Student: The target is DOPA 4,5-dioxygenase from Synchytrium: MTLPYKKTDHGDLINPPRADGVERSPFYEKFPPPIRNMPQGNGFDFHVYFWQNNAKSVKSIIKLHDDFRREFPEIRVYMIHSKPVGPHTVGMFEINTFSPLETGVVFSWMVVNRGEHSVLIHPHTDDPVHEHSVLATWMGQPVPIDLEMLATFEELMKSGKSRPEIGEILAKRTEDLNASLDSLKL

The starting minibinder is: MSEEELLIEKEKEELFKKIDERFSDPRDSVILYIIALQYFKRGGSFANFDIDEYSVDGEPIRF

Structure prediction before any mutation:
Amino acid sequence: MTLPYKKTDHGDLINPPRADGVERSPFYEKFPPPIRNMPQGNGFDFHVYFWQNNAKSVKSIIKLHDDFRREFPEIRVYMIHSKPVGPHTVGMFEINTFSPLETGVVFSWMVVNRGEHSVLIHPHTDDPVHEHSVLATWMGQPVPIDLEMLATFEELMKSGKSRPEIGEILAKRTEDLNASLDSLKL
Amino acid sequence: MSEEELLIEKEKEELFKKIDERFSDPRDSVILYIIALQYFKRGGSFANFDIDEYSVDGEPIRF
Repeated sequence: MTLPYKKTDHGDLINPPRADGVERSPFYEKFPPPIRNMPQGNGFDFHVYFWQNNAKSVKSIIKLHDDFRREFPEIRVYMIHSKPVGPHTVGMFEINTFSPLETGVVFSWMVVNRGEHSVLIHPHTDDPVHEHSVLATWMGQPVPIDLEMLATFEELMKSGKSRPEIGEILAKRTEDLNASLDSLKL
Repeated sequence: MSEEELLIEKEKEELFKKIDERFSDPRDSVILYIIALQYFKRGGSFANFDIDEYSVDGEPIRF
């Protein structure tokens, strides 16, 4: 059944009180399911991309990374990586957020400070492919994401193969593609 | 297997052991295995691979 459609004298929609009698949603404090919460880990990743072969982009990402670390010393942030890691196809650095508050402050700060750098914002759930596609949010131009790598990673983790063997398969997959492109230099 | 290849394999095993000891979640270990293997194939050595470049507070970089 839909909520009543009721308005103030100024035309503003009136929201009824919560049915459970609680003043505010619990989602002010915790992420909504199926998004991960502590103690399982952080709820969101922010990936901030740059073009590693472009000197202006490299200077810009270094400044953005420094500015972020000065503003939010309490928020987990990783080093800048100029070589593709995992499903990410260009250079990036990563931020982890652990609460709705952290996610909201990083979001608004990135809106105004990211410049030309694209940002992927995705939750942690039990479905990494879904996280990087259906559940993904982009600031700026989307960067290609290797969803097949993520799907293969999940398949291999369920296969019973040893962890070193899984690593070898995934690492070779990337280099096998590069070797194939090299063979086209006739 | 050459003497050089045996040394490389020993260094890899020592690194993977350190990764396994650093990270309790098997997924996190595999992330670092992938990164370390790519580093080696790009001309790096397992002995010189720095786990701390790819982790914060005992958590590896995420995918």

Tutor: All the structures and changes in binding here are computed, not measured.

Student: In the binder's loop, E59 lies against target R76, and both E59 and P60 make backbone hydrogen bonds to target Y78. What is E59Q/P60K predicted to do to binding?

Tutor: Weaken it greatly, so the starting design remains the running best. The candidate has no reliable pose. Proline may hold this loop in shape, but the two replacements cannot be separated.

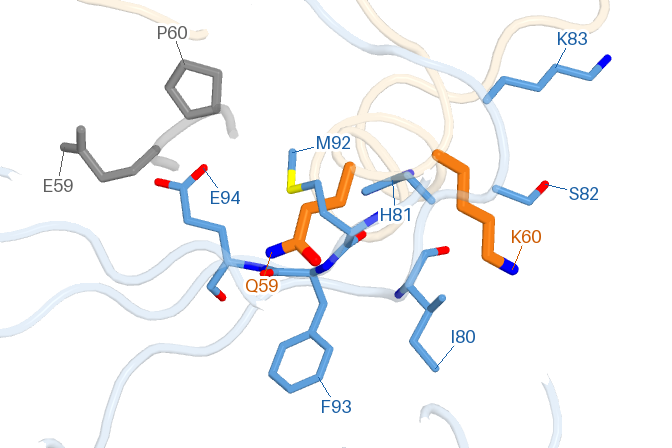
E59Q/P60K laid onto the earlier design's pose near target H81, M92 and E94, with old side chains gray, new ones orange and target residues blue. Here and below, any dashes link polar atoms that lie close in one sampled model; the text counts only contacts that most of the models share.

Student: K41, in the binder's second helix, rests on target E175. True or false: K41L should outperform the running best.

Tutor: True in the prediction, and it becomes the running best. Leucine reaches target A171 and K172 as well as E175. A nonpolar side chain probably covers this helix face better, without bringing a positive charge near K172.

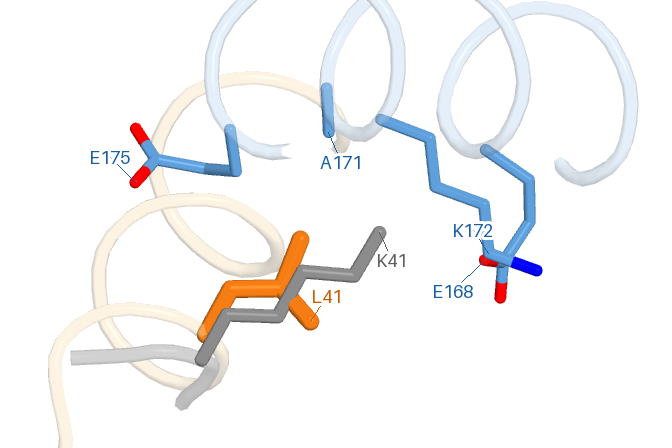
K41L beside target A171, K172 and E175.

Student: Binder L41 now has those contacts, while D57 only grazes target R76. Should L41F/D57N bind worse than the running best?

Tutor: Yes, it is predicted to, so we leave it. Phenylalanine misses target K172, and N57 has no lasting contact. The ring may fit poorly, or the lost negative charge near R76 may matter.

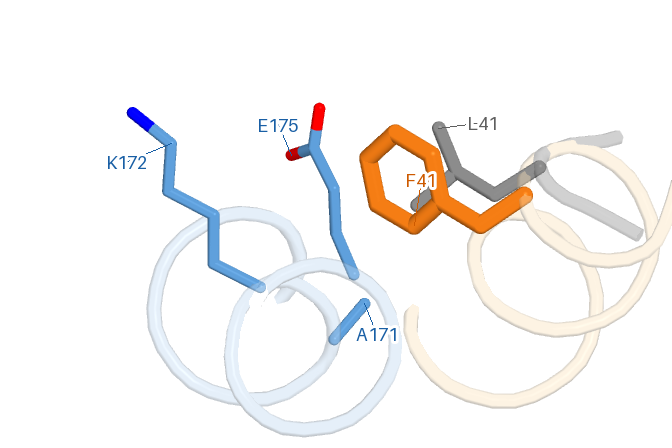
L41F beside target A171, K172 and E175.

Student: Binder R42 hydrogen-bonds to the backbone of target P84 and forms a salt bridge with E175; binder Y54 leans on target H81. How does R42K/Y54A look?

Tutor: Poor: predicted binding deteriorates, and neither is kept. Both positions lose steady contact, and binder I35 and L41 shed contacts too. Alanine cannot cover a histidine as a ring does, though either replacement could be responsible.

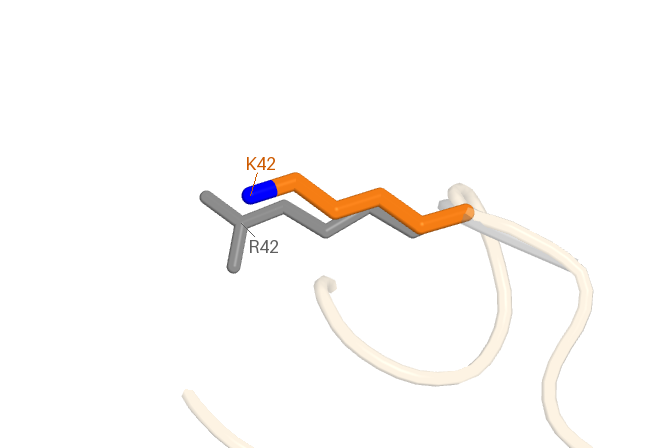
R42K with the old binder laid onto the new pose and no target residue close enough to draw.

Student: Binder V30 nestles among target F153, M157, R163 and I166, and binder I31 touches F153. What follows from V30A/I31V?

Tutor: Weaker predicted binding, so the running best stands. V31 still meets target F153, but A30 keeps only that residue of its former neighbors. Shrinking these side chains probably leaves a largely hydrophobic patch underfilled.

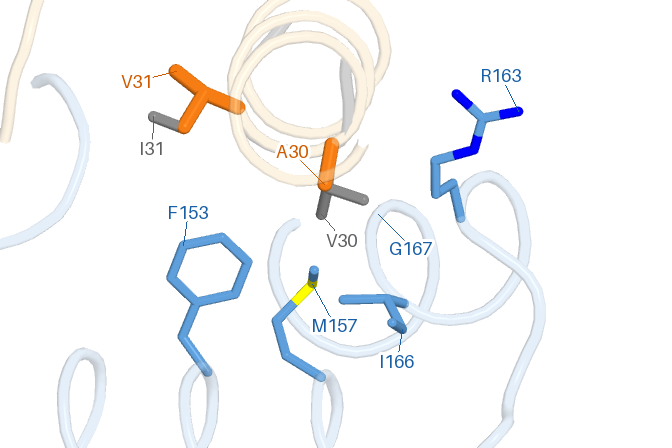
V30A/I31V beside target F153, M157, R163 and I166.

Student: Binder R42 still holds target P84 and E175, and binder V56 sits against target R76 and Y78. True or false: R42D/V56F would beat the running best.

Tutor: False; it is expected to underperform and is dropped. D42 gives up both bonds and just brushes target K83, while F56 finds no new partner. An acid replacing E175's positive partner may be costly, as may the bulkier ring.

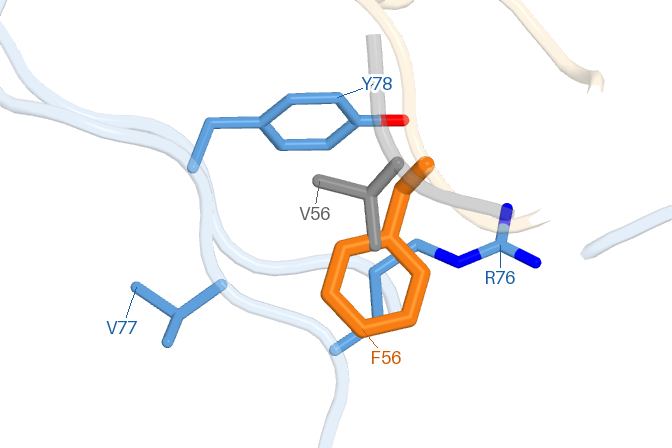
V56F beside target R76, V77 and Y78.

Student: Binder S55 hardly reaches target Y78, next to V56 on R76 and Y78. Would S55W/V56Y be a step down?

Tutor: Yes, in the model, and it is set aside. W55 remains marginal, while Y56 keeps valine's partners and adds a backbone hydrogen bond to target R76. Those contacts do not explain the loss; perhaps large rings disturb the loop.

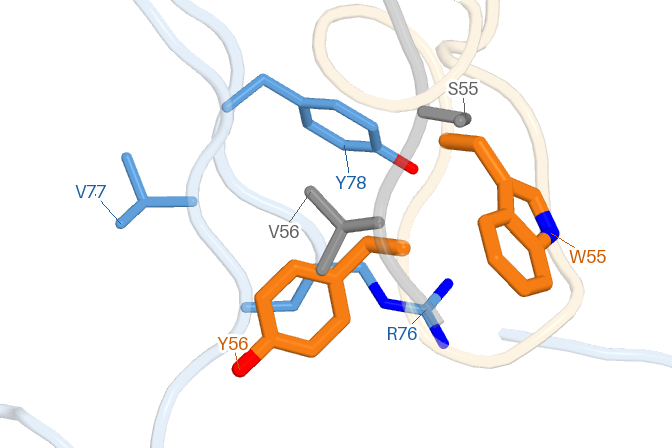
S55W/V56Y beside target R76, V77 and Y78.

Student: At that same contact with target R76 and Y78, how does V56S look?

Tutor: Unremarkable: predicted binding is about the same, so valine stays. Serine retains both partners and hydrogen-bonds to the backbone of target V77. A small polar side chain apparently suffices here.

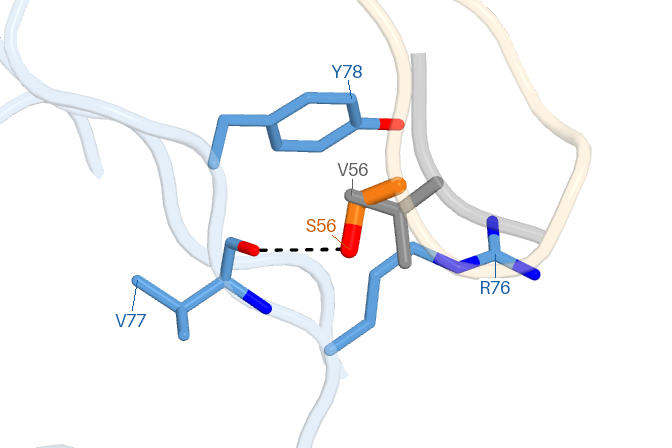
V56S beside target R76, V77 and Y78.

Student: Binder L41 covers target A171, K172 and E175, and binder E59 meets target R76 and Y78. What consequence does L41M/E59Q have?

Tutor: Essentially none for predicted binding, and it is not adopted. Methionine reproduces leucine's contacts; Q59 keeps glutamate's and adds hydrogen bonds to target N42 and N96. Since E59Q is tolerated here, P60K becomes the main suspect in the earlier collapse.

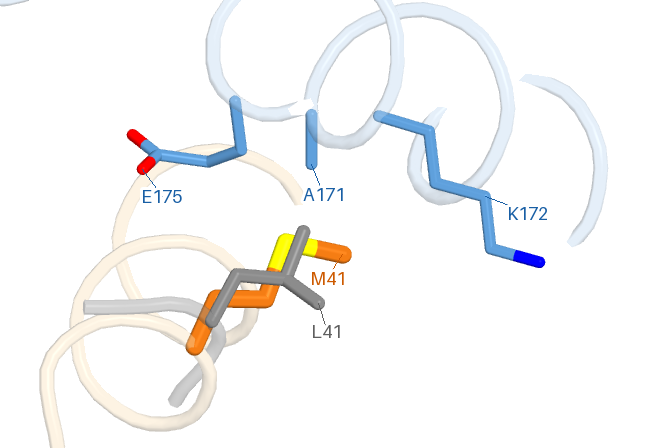
L41M beside target A171, K172 and E175.

Student: Binder S29 is now only just in reach of target R163, and E59 still lies on R76 and bonds to Y78. True or false: S29T/E59D should come out ahead.

Tutor: True, by the prediction, making it the running best. T29 presses against target R163, and D59 forms a salt bridge with R76. Threonine's extra methyl and the shorter acid may each suit their arginine, but neither can take sole credit. Binder F16 also shifts from target P164 to G167.

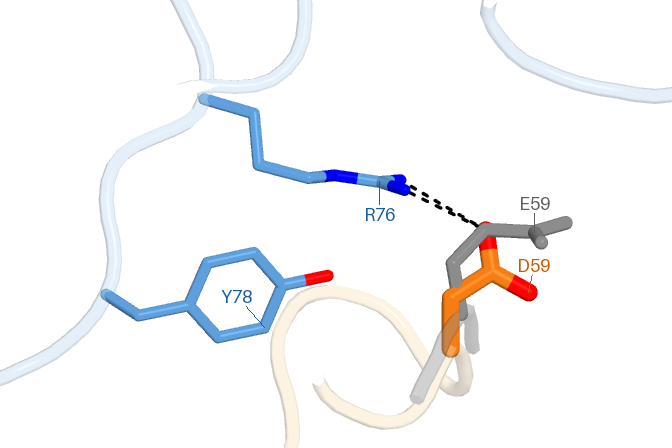
E59D beside target R76 and Y78.

Student: In this design, binder R42 rests on target K83 and bonds to the P84 backbone. Should R42N bind worse?

Tutor: No, about the same in the model, and arginine is retained. Asparagine stays on target K83 and makes a backbone hydrogen bond with it. A positive charge seems unnecessary here.

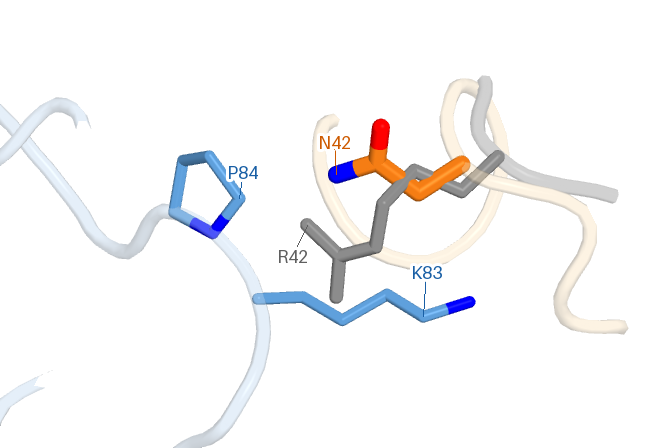
R42N beside target K83 and P84.

Student: Binder R27 lies across target F153 and M157, with a salt bridge to E154. How does R27E look?

Tutor: Neutral, with predicted binding about unchanged, so R27 stays. Glutamate keeps target F153, loses M157 and pairs with target R36 instead. With both charges available nearby, one salt bridge plausibly substitutes for the other.

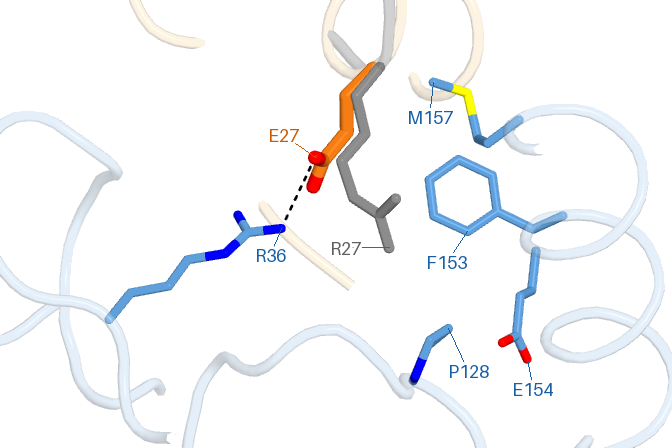
R27E beside target R36, F153, E154 and M157.

Student: F16, in the binder's first helix, sits on target G167. What does F16H do?

Tutor: It weakens predicted binding and is discarded. Histidine scarcely touches target G167. Glycine leaves the helix surface exposed, and the larger, nonpolar phenyl ring probably covers it better.

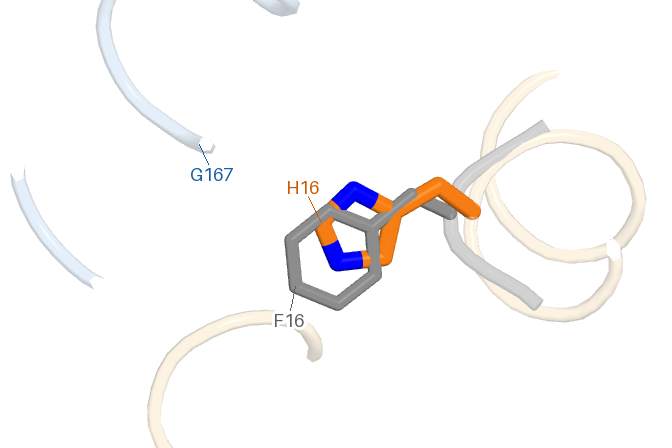
F16H beside target G167.

Student: Binder Y33 lies on target R163 and G167. The binder's terminal F63 sits among target G86, P87, M149, L150 and F153, with backbone hydrogen bonds to H47, H88, H122 and H132. True or false: Y33H/F63Y would outperform the running best.

Tutor: False; it is predicted to bind far worse, and we keep neither. H33 loses target G167, as does binder F16. Y63 preserves the histidine bonds but loses target F153. Poorer helix packing or a hydroxyl in a snug, nonpolar pocket could be the cause.

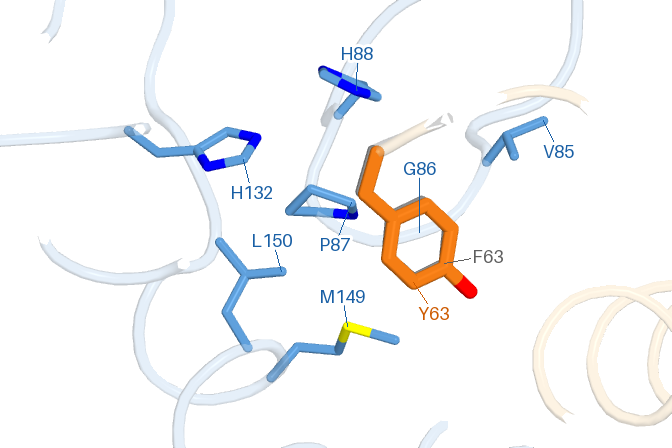
F63Y beside target G86, P87, H88, H132, M149 and L150.

Student: Binder S24 makes only glancing contact with target R163. Should S24E fall behind?

Tutor: No, the prediction is about level, and serine stays. Glutamate is just as peripheral. Without a salt bridge forming, the opposite charge seems to add little.

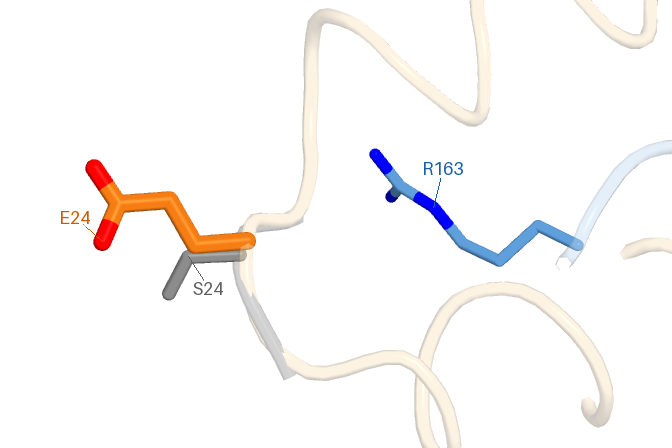
S24E beside target R163.

Student: Binder K12 forms a salt bridge with target E168 and touches A171, while S55 skims target Y78. How does K12R/S55M look?

Tutor: Promising: predicted binding improves, giving a new running best. Both positions keep their former contacts, while target L170 trades binder I34 for Y33. Arginine may engage E168 more effectively, but the contacts do not settle the cause.

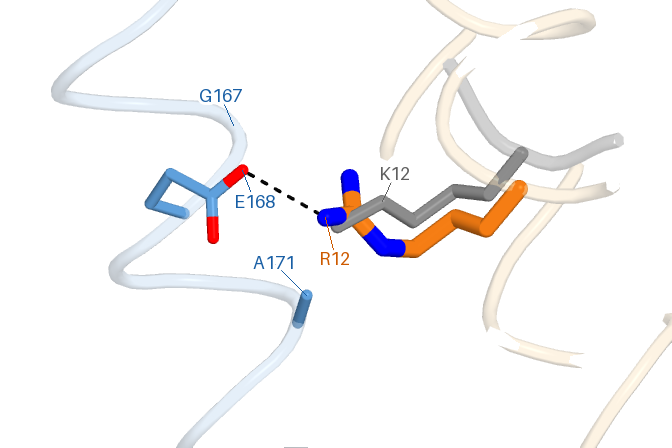
K12R beside target G167, E168 and A171.

Student: Binder R27 still meets target F153, M157 and E154, close to the like-charged R36, and binder Y54 leans on target H81. What comes of R27M/Y54I?

Tutor: Much weaker predicted binding, so it is not kept. M27 retains only target F153, while I54 still touches H81. Unlike glutamate, methionine cannot form a replacement salt bridge. The missing tyrosine ring may also matter, since Y54A was in another losing pair.

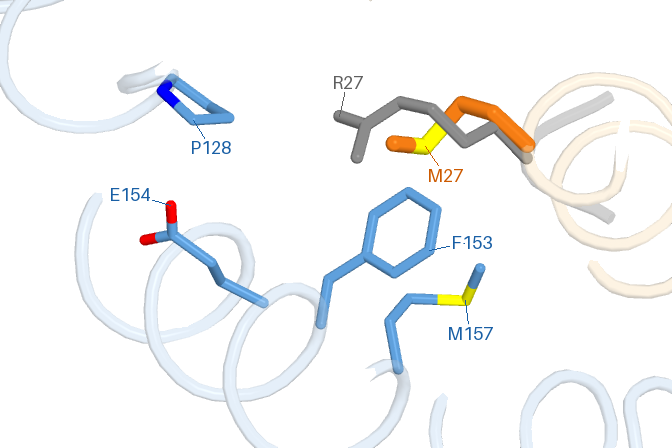
R27M beside target F153, E154 and M157.

Student: Which design is best overall?

Tutor: The one carrying K12R/S29T/K41L/S55M/E59D. It has a confident modelled interface and is predicted to bind far better than the start: MSEEELLIEKEREELFKKIDERFSDPRDTVILYIIALQYFLRGGSFANFDIDEYMVDGDPIRF

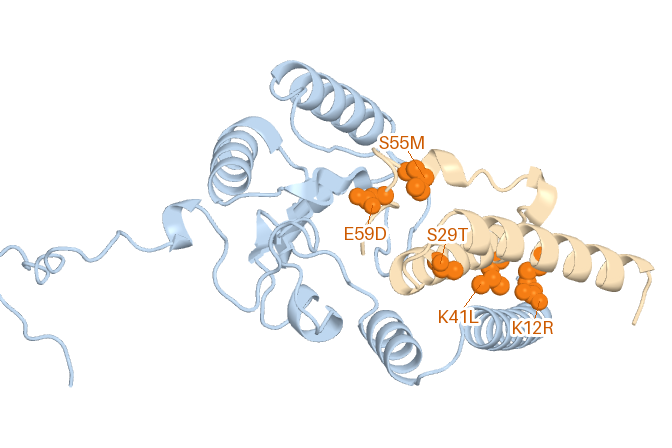
The whole final complex, target pale blue and binder pale orange, with side chains that differ from the start as orange spheres.

Student: What does this target want from a binder?

Tutor: The predictions favor nonpolar coverage of its helices: binder F16 on target G167, V30 and I31 by F153, Y33 along R163, G167 and L170, and leucine, or perhaps methionine, at binder position 41. Around these, they favor binder R12 facing target E168, T29 on R163 and D59 on R76, though each arrived in a pair.

They also favor preserving the binder's tail, with P60 backbone-bonded to target Y78 and F63 tucked beside the histidines, along with Y54 on target H81. Binder position 27 takes either charge, 24 accepts glutamate, 42 asparagine and 56 serine.

They disfavor histidine at binder position 16. Less certainly, because the evidence comes from paired replacements, they argue against replacing P60, shrinking V30 or Y33, adding a hydroxyl to F63, methionine at 27, lysine or aspartate at 42, and aromatic rings at 41 or 56.